Our starting design is a helical minibinder of 64 residues, modelled with its third helix lying along a helix of the target, a primase-helicase zinc-binding domain-containing protein from Chromatiaceae.

Here is the target: MTAPSFAKVKAAARGRWPDMLPSLGIPAETLTDRHHACPGCGGKDRFRFDDKNGDGTWICGGGGERIAGDGFALLGHCLGMTPSEALAAVAKYLGVTGDDTPQARQEARRHARAADRAEIEDALLHELRVLVSVIENRVTSRTLARDAKFRAARPDWRPFPDDEWERERLAARRIGNGLEALYDGRR

And here is the binder: SEERAEEIAKELIDGLEKGERAGDVVSNLVKKIKKTDDPDDRIENLLVIKFILKQYIFYLFYFN

Computed backbone of the complex, before any changes:
Amino acid sequence: MTAPSFAKVKAAARGRWPDMLPSLGIPAETLTDRHHACPGCGGKDRFRFDDKNGDGTWICGGGGERIAGDGFALLGHCLGMTPSEALAAVAKYLGVTGDDTPQARQEARRHARAADRAEIEDALLHELRVLVSVIENRVTSRTLARDAKFRAARPDWRPFPDDEWERERLAARRIGNGLEALYDGRR
Amino acid sequence: SEERAEEIAKELIDGLEKGERAGDVVSNLVKKIKKTDDPDDRIENLLVIKFILKQYIFYLFYFN
Repeated sequence: MTAPSFAKVKAAARGRWPDMLPSLGIPAETLTDRHHACPGCGGKDRFRFDDKNGDGTWICGGGGERIAGDGFALLGHCLGMTPSEALAAVAKYLGVTGDDTPQARQEARRHARAADRAEIEDALLHELRVLVSVIENRVTSRTLARDAKFRAARPDWRPFPDDEWERERLAARRIGNGLEALYDGRR
Repeated sequence: SEERAEEIAKELIDGLEKGERAGDVVSNLVKKIKKTDDPDDRIENLLVIKFILKQYIFYLFYFN
């Protein structure tokens, strides 16, 4: 029997921390989006569990130094588990094994592709909003200068990663054929 | 999917030429695109809208 990878267990744990942590020994009353005494180090109102992105995240302002982490780190902070012990406990609760079946690999690939596509779609929608705004402000030299000023103020902003260029180019070629037919038909 | 892309292009160009608000035309097209279950098809159709909007902006800029 092989131990499951951290990545596999972490992916399976996403969204499960509010139910799982009480079963593993963390008081359920501390797992609200309000400040509480820290279940690991005590105090008053120094602990908050916000579960960002379903990763079981938390923060504690204990003893003059803020600490934070995901659900695995919480098991260590509150219950004294080593990283290995926390991994094993979470894997046991979730029923995750080290089995590497073709079905399990296919599902993991499918999930990863879905996340990539969602990110690309969100970026496209944002870029469309920008382009619509340019058109609605009656495109002028002032409007284009304003967009250039925005980009200069945000040099790290990119609606698409550079590796999207080939995809955009192929789509534009298909669109170009359709637009030529449409415009010719309107004459 | 190619037929859908051509329909999207036609609807977008027609709306812009009639003077409809770009935001309204694009929003309606995005709603239609989101009804498609295939994320690759949705992405392709959003790229169609992006290409047309970029060409339309260059056209407007050239005549200002």

The binder's Ile43, Leu46, Ile49, Leu53 and Ile57 cover a hydrophobic stripe that includes target Leu124, Leu128, Leu131 and Ile135. Alongside, binder Asp40, Arg42 and Lys50 form salt bridges with target Arg117, Glu121 and Glu127, respectively. Throughout, residues numbered above 100 are the target's. All the structures and binding effects we discuss come from computer prediction, not from experiments. Each variant is built on the best design so far, the incumbent, and compared with it.

We begin with p.Glu17Asp/p.Phe51Asp/p.Gln55Ile/p.Phe58Trp, which is predicted to boost binding and becomes the incumbent. None of these positions touches the target consistently, before or after. The binder shifts, but the contacts do not explain the gain.

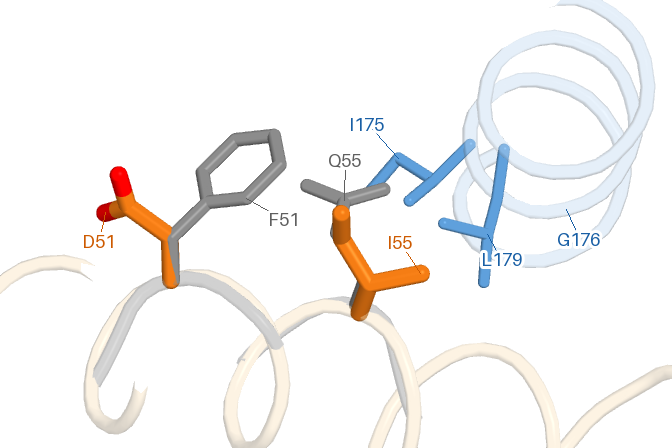
Here are p.Phe51Asp/p.Gln55Ile near target Ile175, Gly176 and Leu179, with the old binder overlaid on the new pose, old side chains gray, new ones orange and target residues blue. Dashes in these pictures mark polar contacts in a single prediction; only those that persist from model to model count as bonds in the text.

With p.Pro39Gln/p.Ile49Lys/p.Leu53Phe/p.Phe61Met, predicted binding is sharply reduced, and the binder cannot be placed reliably. Ile49 and Leu53 normally cover target Leu128, Leu131 and Ile135. A charge or a bulky ring may suit that greasy stripe poorly, though neither is tested alone.

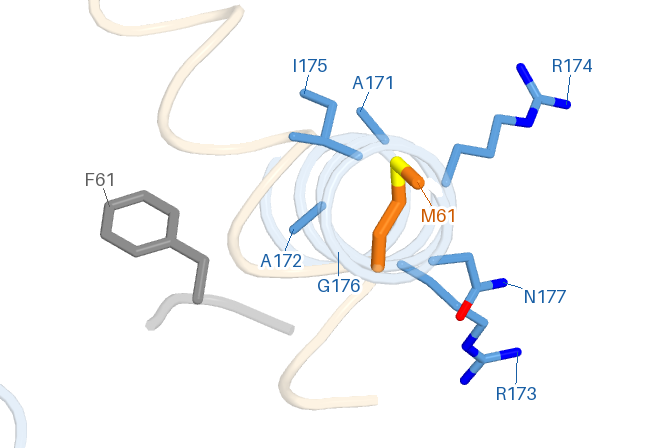
The p.Phe61Met mutation is overlaid on the earlier pose, with target residues Ala171 through Asn177.

On its own, p.Phe61Lys leaves predicted binding essentially unchanged, so we keep Phe61. Although the binder shifts, either side chain rests against target Arg138, suggesting that lysine's long hydrocarbon stem can stand in for the ring.

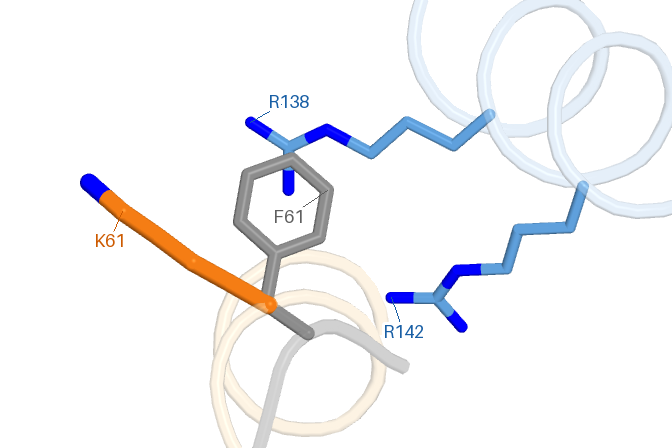
We see p.Phe61Lys in the new pose, beside target Arg138 and Arg142.

Next, p.Ile43Gly/p.Ile55Leu/p.Leu60Ala/p.Asn64Leu is predicted to diminish binding greatly, and no dependable arrangement emerges. In the incumbent, Ile43 nestles among target Arg117, Ile120, Glu121 and Leu124, while Leu60 meets Val139. Trimming both plausibly loosens the third helix's grip at each end.

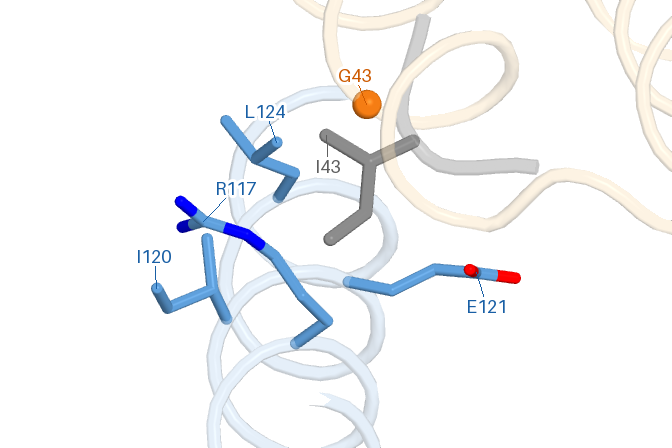
Target Arg117, Ile120, Glu121 and Leu124 surround the site of p.Ile43Gly.

What about p.Asn64Leu alone? Predicted binding is about the same, and the incumbent stays. The binder's terminal residue goes from having no regular partner to grazing target Arg142 and Arg146. The preceding loss therefore probably involves the other mutations.

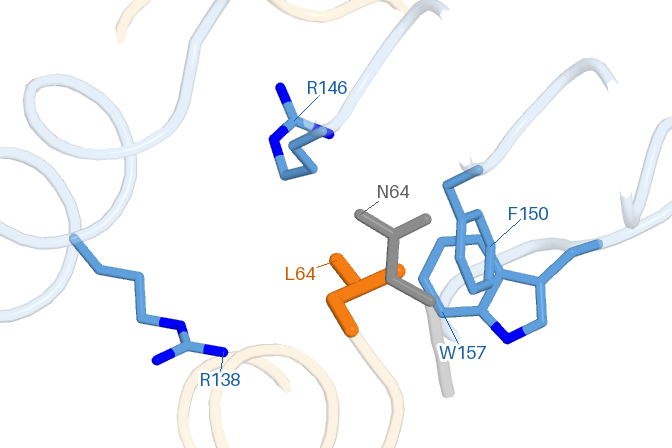
This is p.Asn64Leu in the new pose, with target Arg138, Arg146, Phe150 and Trp157.

For p.Ala22Leu/p.Asp40Met/p.Tyr62Thr/p.Phe63Tyr, predicted binding is reduced. In a shifted pose, Leu22 on the second helix reaches beyond target Ile135 to Val132 and Glu136, while positions 62 and 63 stay unengaged. Met40 still touches target Arg117 but cannot form aspartate's salt bridge, a loss that may outweigh the added packing.

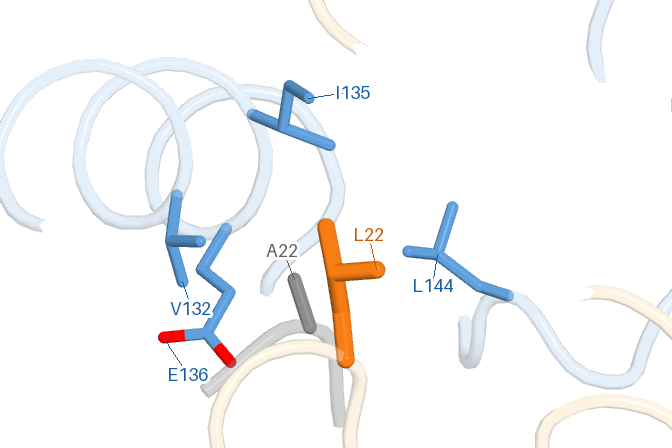
Target Val132, Ile135, Glu136 and Leu144 appear with p.Ala22Leu in the new pose.

Now take p.Gly23Ala, which is predicted to boost binding and is carried forward. Gly23, in the second helix, makes a backbone hydrogen bond to target Glu136. With alanine the binder sits differently, and this position lies against target Ala171, Arg174 and Ile175. The added methyl group probably suits that patch, and alanine may also steady the helix.

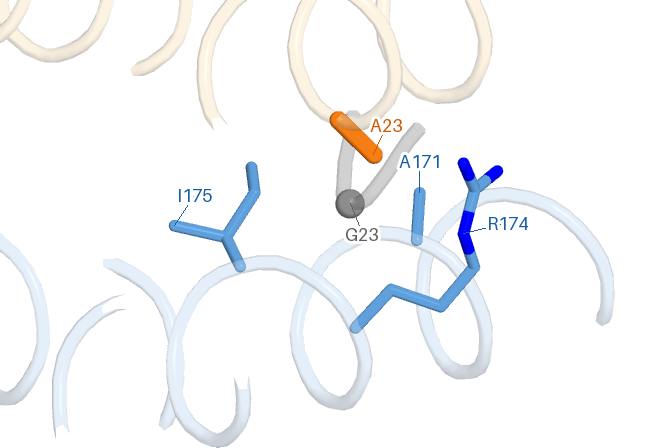
The new pose shows p.Gly23Ala beside target Ala171, Arg174 and Ile175.

Predicted binding hardly changes with p.Ile52Val, and Ile52 is retained. Neither side chain at this third-helix position engages the target steadily. Changes elsewhere seem to balance: binder Val26 gains target Ile175 and Asn64 gains Trp157 and Phe160, while Val30 leaves Gly178.

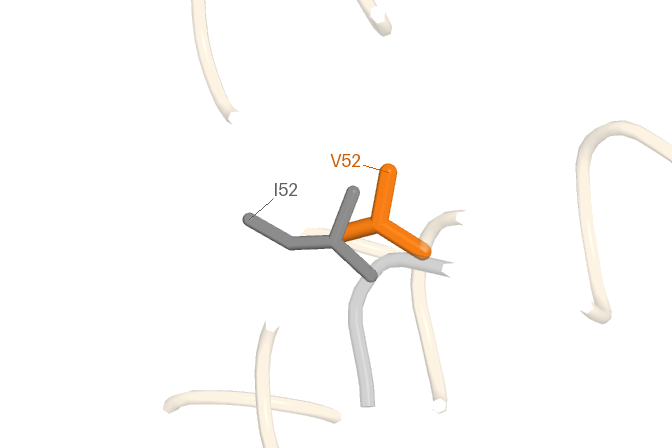
The site of p.Ile52Val has no target residue near enough to draw.

The mutation p.Pro39Tyr is predicted to diminish binding. At the start of the third helix, tyrosine keeps proline's contact with target Arg117 and adds Ala118 and Glu121. But the binder moves: Ala23 leaves target Arg174 and Ile175 for Glu136, and Asp24 loses its salt bridge to Arg174. Extra local contact apparently comes at the expense of the second helix's seating.

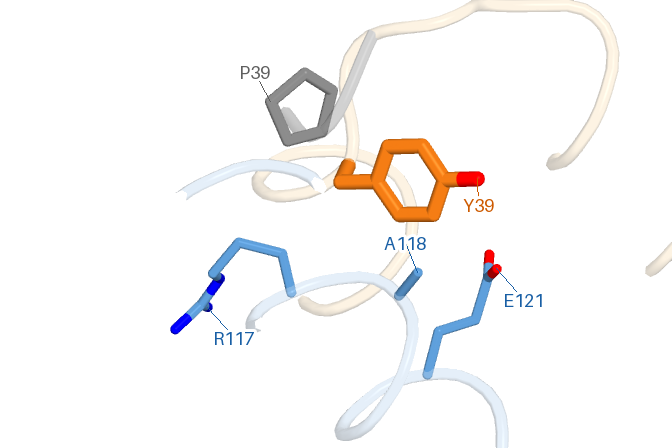
Here p.Pro39Tyr appears in the new pose with target Arg117, Ala118 and Glu121.

Combining p.Ala23Gln/p.Arg42Gly/p.Ile49Thr/p.Phe61Leu greatly reduces predicted binding and leaves the placement uncertain. Glutamine may crowd alanine's niche, glycine cannot bridge to target Glu121, and threonine brings polarity where Ile49 meets target Leu128 and Leu179. We cannot separate these possibilities.

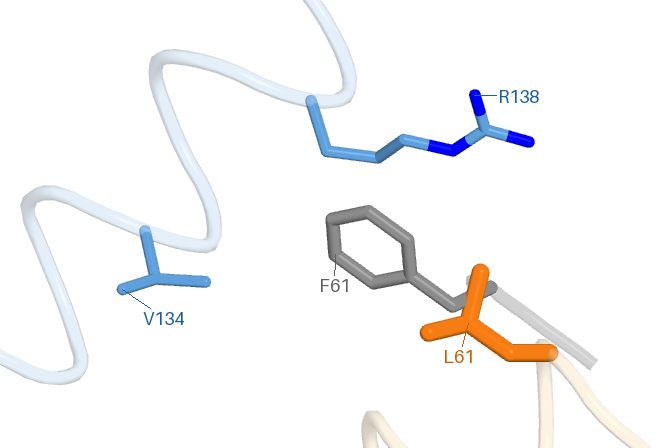
Overlaid on the earlier pose, p.Phe61Leu is shown with target Val134 and Arg138.

The variant p.Ile33Phe/p.Arg42Met/p.Ile43Leu is predicted to diminish binding severely, with no trustworthy pose to inspect. It removes the charge that pairs with target Glu121 and reshapes side chains that meet Leu182 and the Ile120 patch. Hydrophobic character alone seems insufficient here.

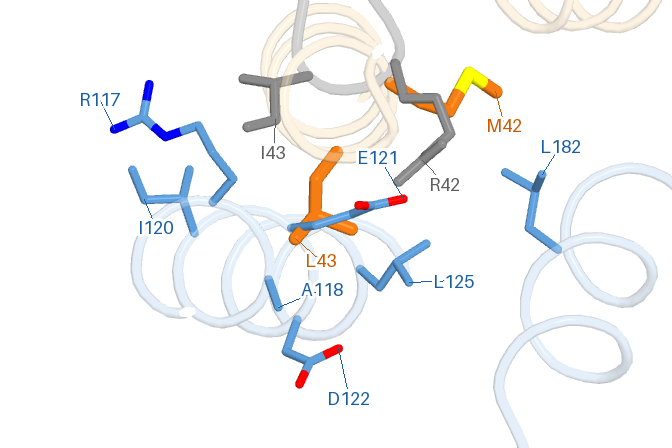
We see p.Arg42Met/p.Ile43Leu on the earlier pose, with target residues including Arg117, Ile120, Glu121 and Leu125.

Under p.Ala23Ser/p.Pro39Gly/p.Phe61Tyr, predicted binding is much reduced. Ser23 trades alanine's packing for hydrogen bonds to target Glu136, and binder Asp24 loses Arg174. Gly39 only brushes target Arg117, and Tyr61 keeps Arg138 but not Val134. A return toward Glu136 again accompanies a loss, although no single mutation can be blamed.

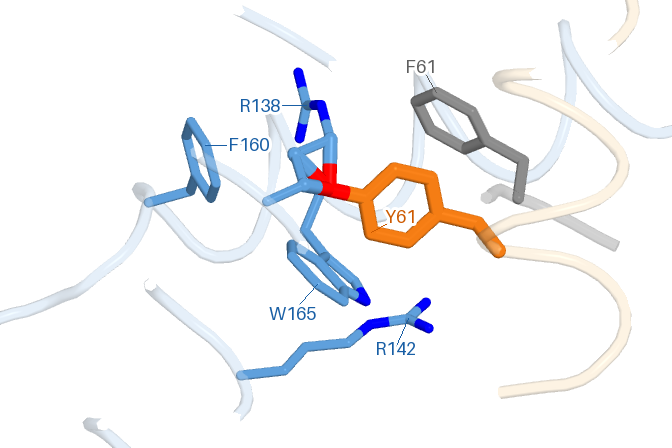
Target Arg138, Arg142, Phe160 and Trp165 frame p.Phe61Tyr in the new pose.

Moving to p.Gly19Asp/p.Leu46Gln/p.Leu60Arg/p.Asn64Ile, we find predicted binding steeply reduced and the binder's position unresolved. Leu46 ordinarily lies against target Glu121 and Leu124, and Leu60 against a patch including Ile135, Arg138 and Val139. Polar replacements plausibly spoil both fits, and Arg60 could repel Arg138.

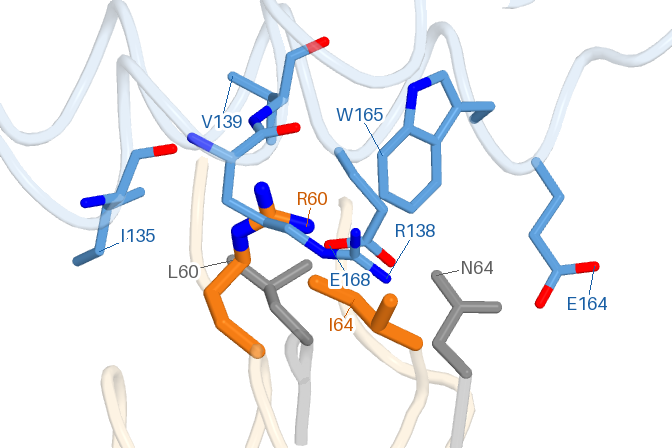
The pair p.Leu60Arg/p.Asn64Ile is superimposed on the earlier pose, near target Ile135, Arg138, Val139 and Trp165.

With p.Asp17Lys/p.Glu20Lys/p.Val30Ile, predicted binding is roughly unchanged, and the incumbent stands. The charge reversals affect residues that only skim the target around Arg167, which may be why they are tolerated. Ile30 keeps target Gly178 and exchanges Leu182 for Leu179, one hydrophobic partner for another.

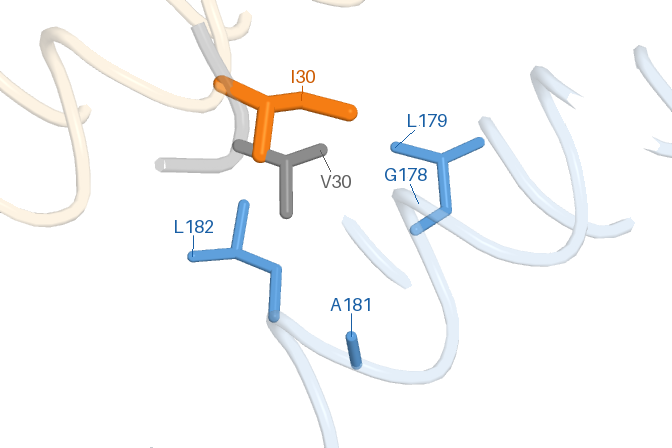
This view places p.Val30Ile by target Gly178, Leu179, Ala181 and Leu182.

The set p.Val30Ile/p.Ile43Tyr/p.Ile57Val is predicted to diminish binding. Ile30 adds target Leu179, but Tyr43 loses Arg117 and Glu121, and the shorter Val57 no longer reaches Leu131. Binder Asp40 also gives up a salt bridge to Arg113. A poorer fit along the third helix is a reasonable reading.

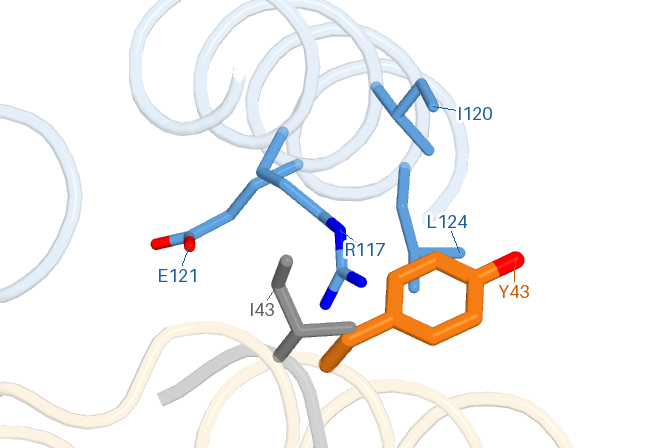
Around p.Ile43Tyr are target Arg117, Ile120, Glu121 and Leu124.

For p.Lys18Met/p.Lys35Glu/p.Phe63Gly, predicted binding is improved, giving us a new incumbent. These positions, two in the second helix and one in the tail, make no lasting target contact before or after. However, binder Asp17 and Glu20 now form salt bridges with target Arg167. Perhaps a more negative binder suits this arginine-rich surface, but the individual contributions are unknown.

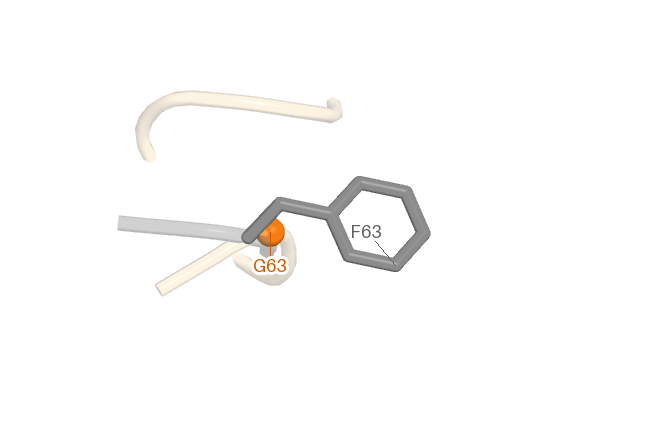
The p.Phe63Gly site is shown without target residues, as none lies close enough.

Then comes p.Glu20Trp/p.Arg42His/p.Lys50Pro/p.Leu60His, for which predicted binding is drastically reduced, with no convincing placement. The original residues pair with target Arg167, Glu121 and Glu127 and cover the Val139 patch. Besides removing those charged partners, the variant puts proline in the middle of the third helix, where it may distort the backbone.

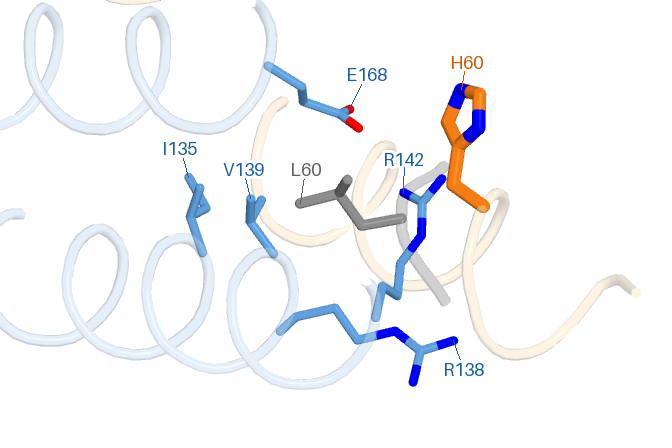
On the earlier pose, p.Leu60His appears with target Ile135, Arg138, Val139, Arg142 and Glu168.

By itself, p.Leu60Phe is predicted to diminish binding strongly. The ring keeps target Val139 and reaches Trp165 and Glu168, but gives up Ile135 and Arg138. The backbone hydrogen bond moves from target Arg138 to Arg142, and neighboring Phe61 loses Val134. Since both side chains are hydrophobic, shape is the likely issue.

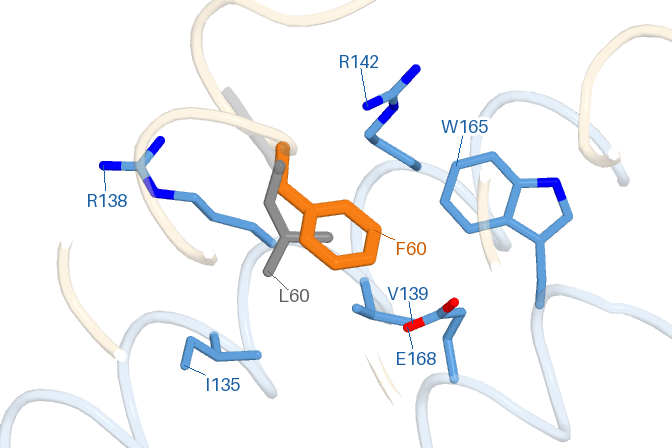
Here is p.Leu60Phe among target Ile135, Arg138, Val139, Arg142, Trp165 and Glu168.

The best design overall thus carries p.Glu17Asp/p.Lys18Met/p.Gly23Ala/p.Lys35Glu/p.Phe51Asp/p.Gln55Ile/p.Phe58Trp/p.Phe63Gly. Its predicted binding is greatly improved over the start, and its interface is modelled with confidence.

Its sequence is: SEERAEEIAKELIDGLDMGERAADVVSNLVKKIKETDDPDDRIENLLVIKDILKIYIWYLFYGN

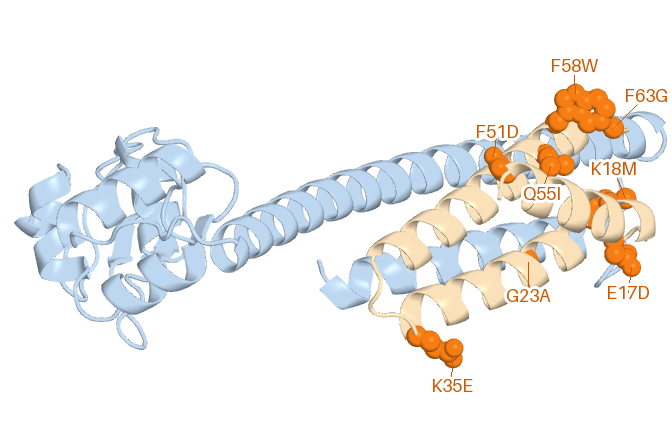
The whole complex shows the target in pale blue and the binder in pale orange, with side chains that differ from the start as orange spheres.

So what does this target want? The predictions favor a third helix that lays aliphatic side chains, Ile43, Leu46, Ile49, Leu53, Ile57 and Leu60, along the target stripe from Ile120 to Val139. On the second helix they favor a small alanine at 23, against target Ala171, Arg174 and Ile175, with Val26, Val30 and Ile33 covering the Leu179 and Leu182 region. Around this core they favor complementary charges: binder Asp17 and Glu20 for target Arg167, Asp24 for Arg174, Asp40 for Arg113 and Arg117, Arg42 for Glu121, and Lys50 for Glu127.

Single mutations give the clearest predicted preferences: choose alanine over glycine at 23, avoid tyrosine at 39 and phenylalanine at 60, and expect some latitude at 52, 61 and 64. More tentatively, the combined variants argue against polar residues in the core, removing the third helix's salt bridges, or interrupting that helix with glycine or proline.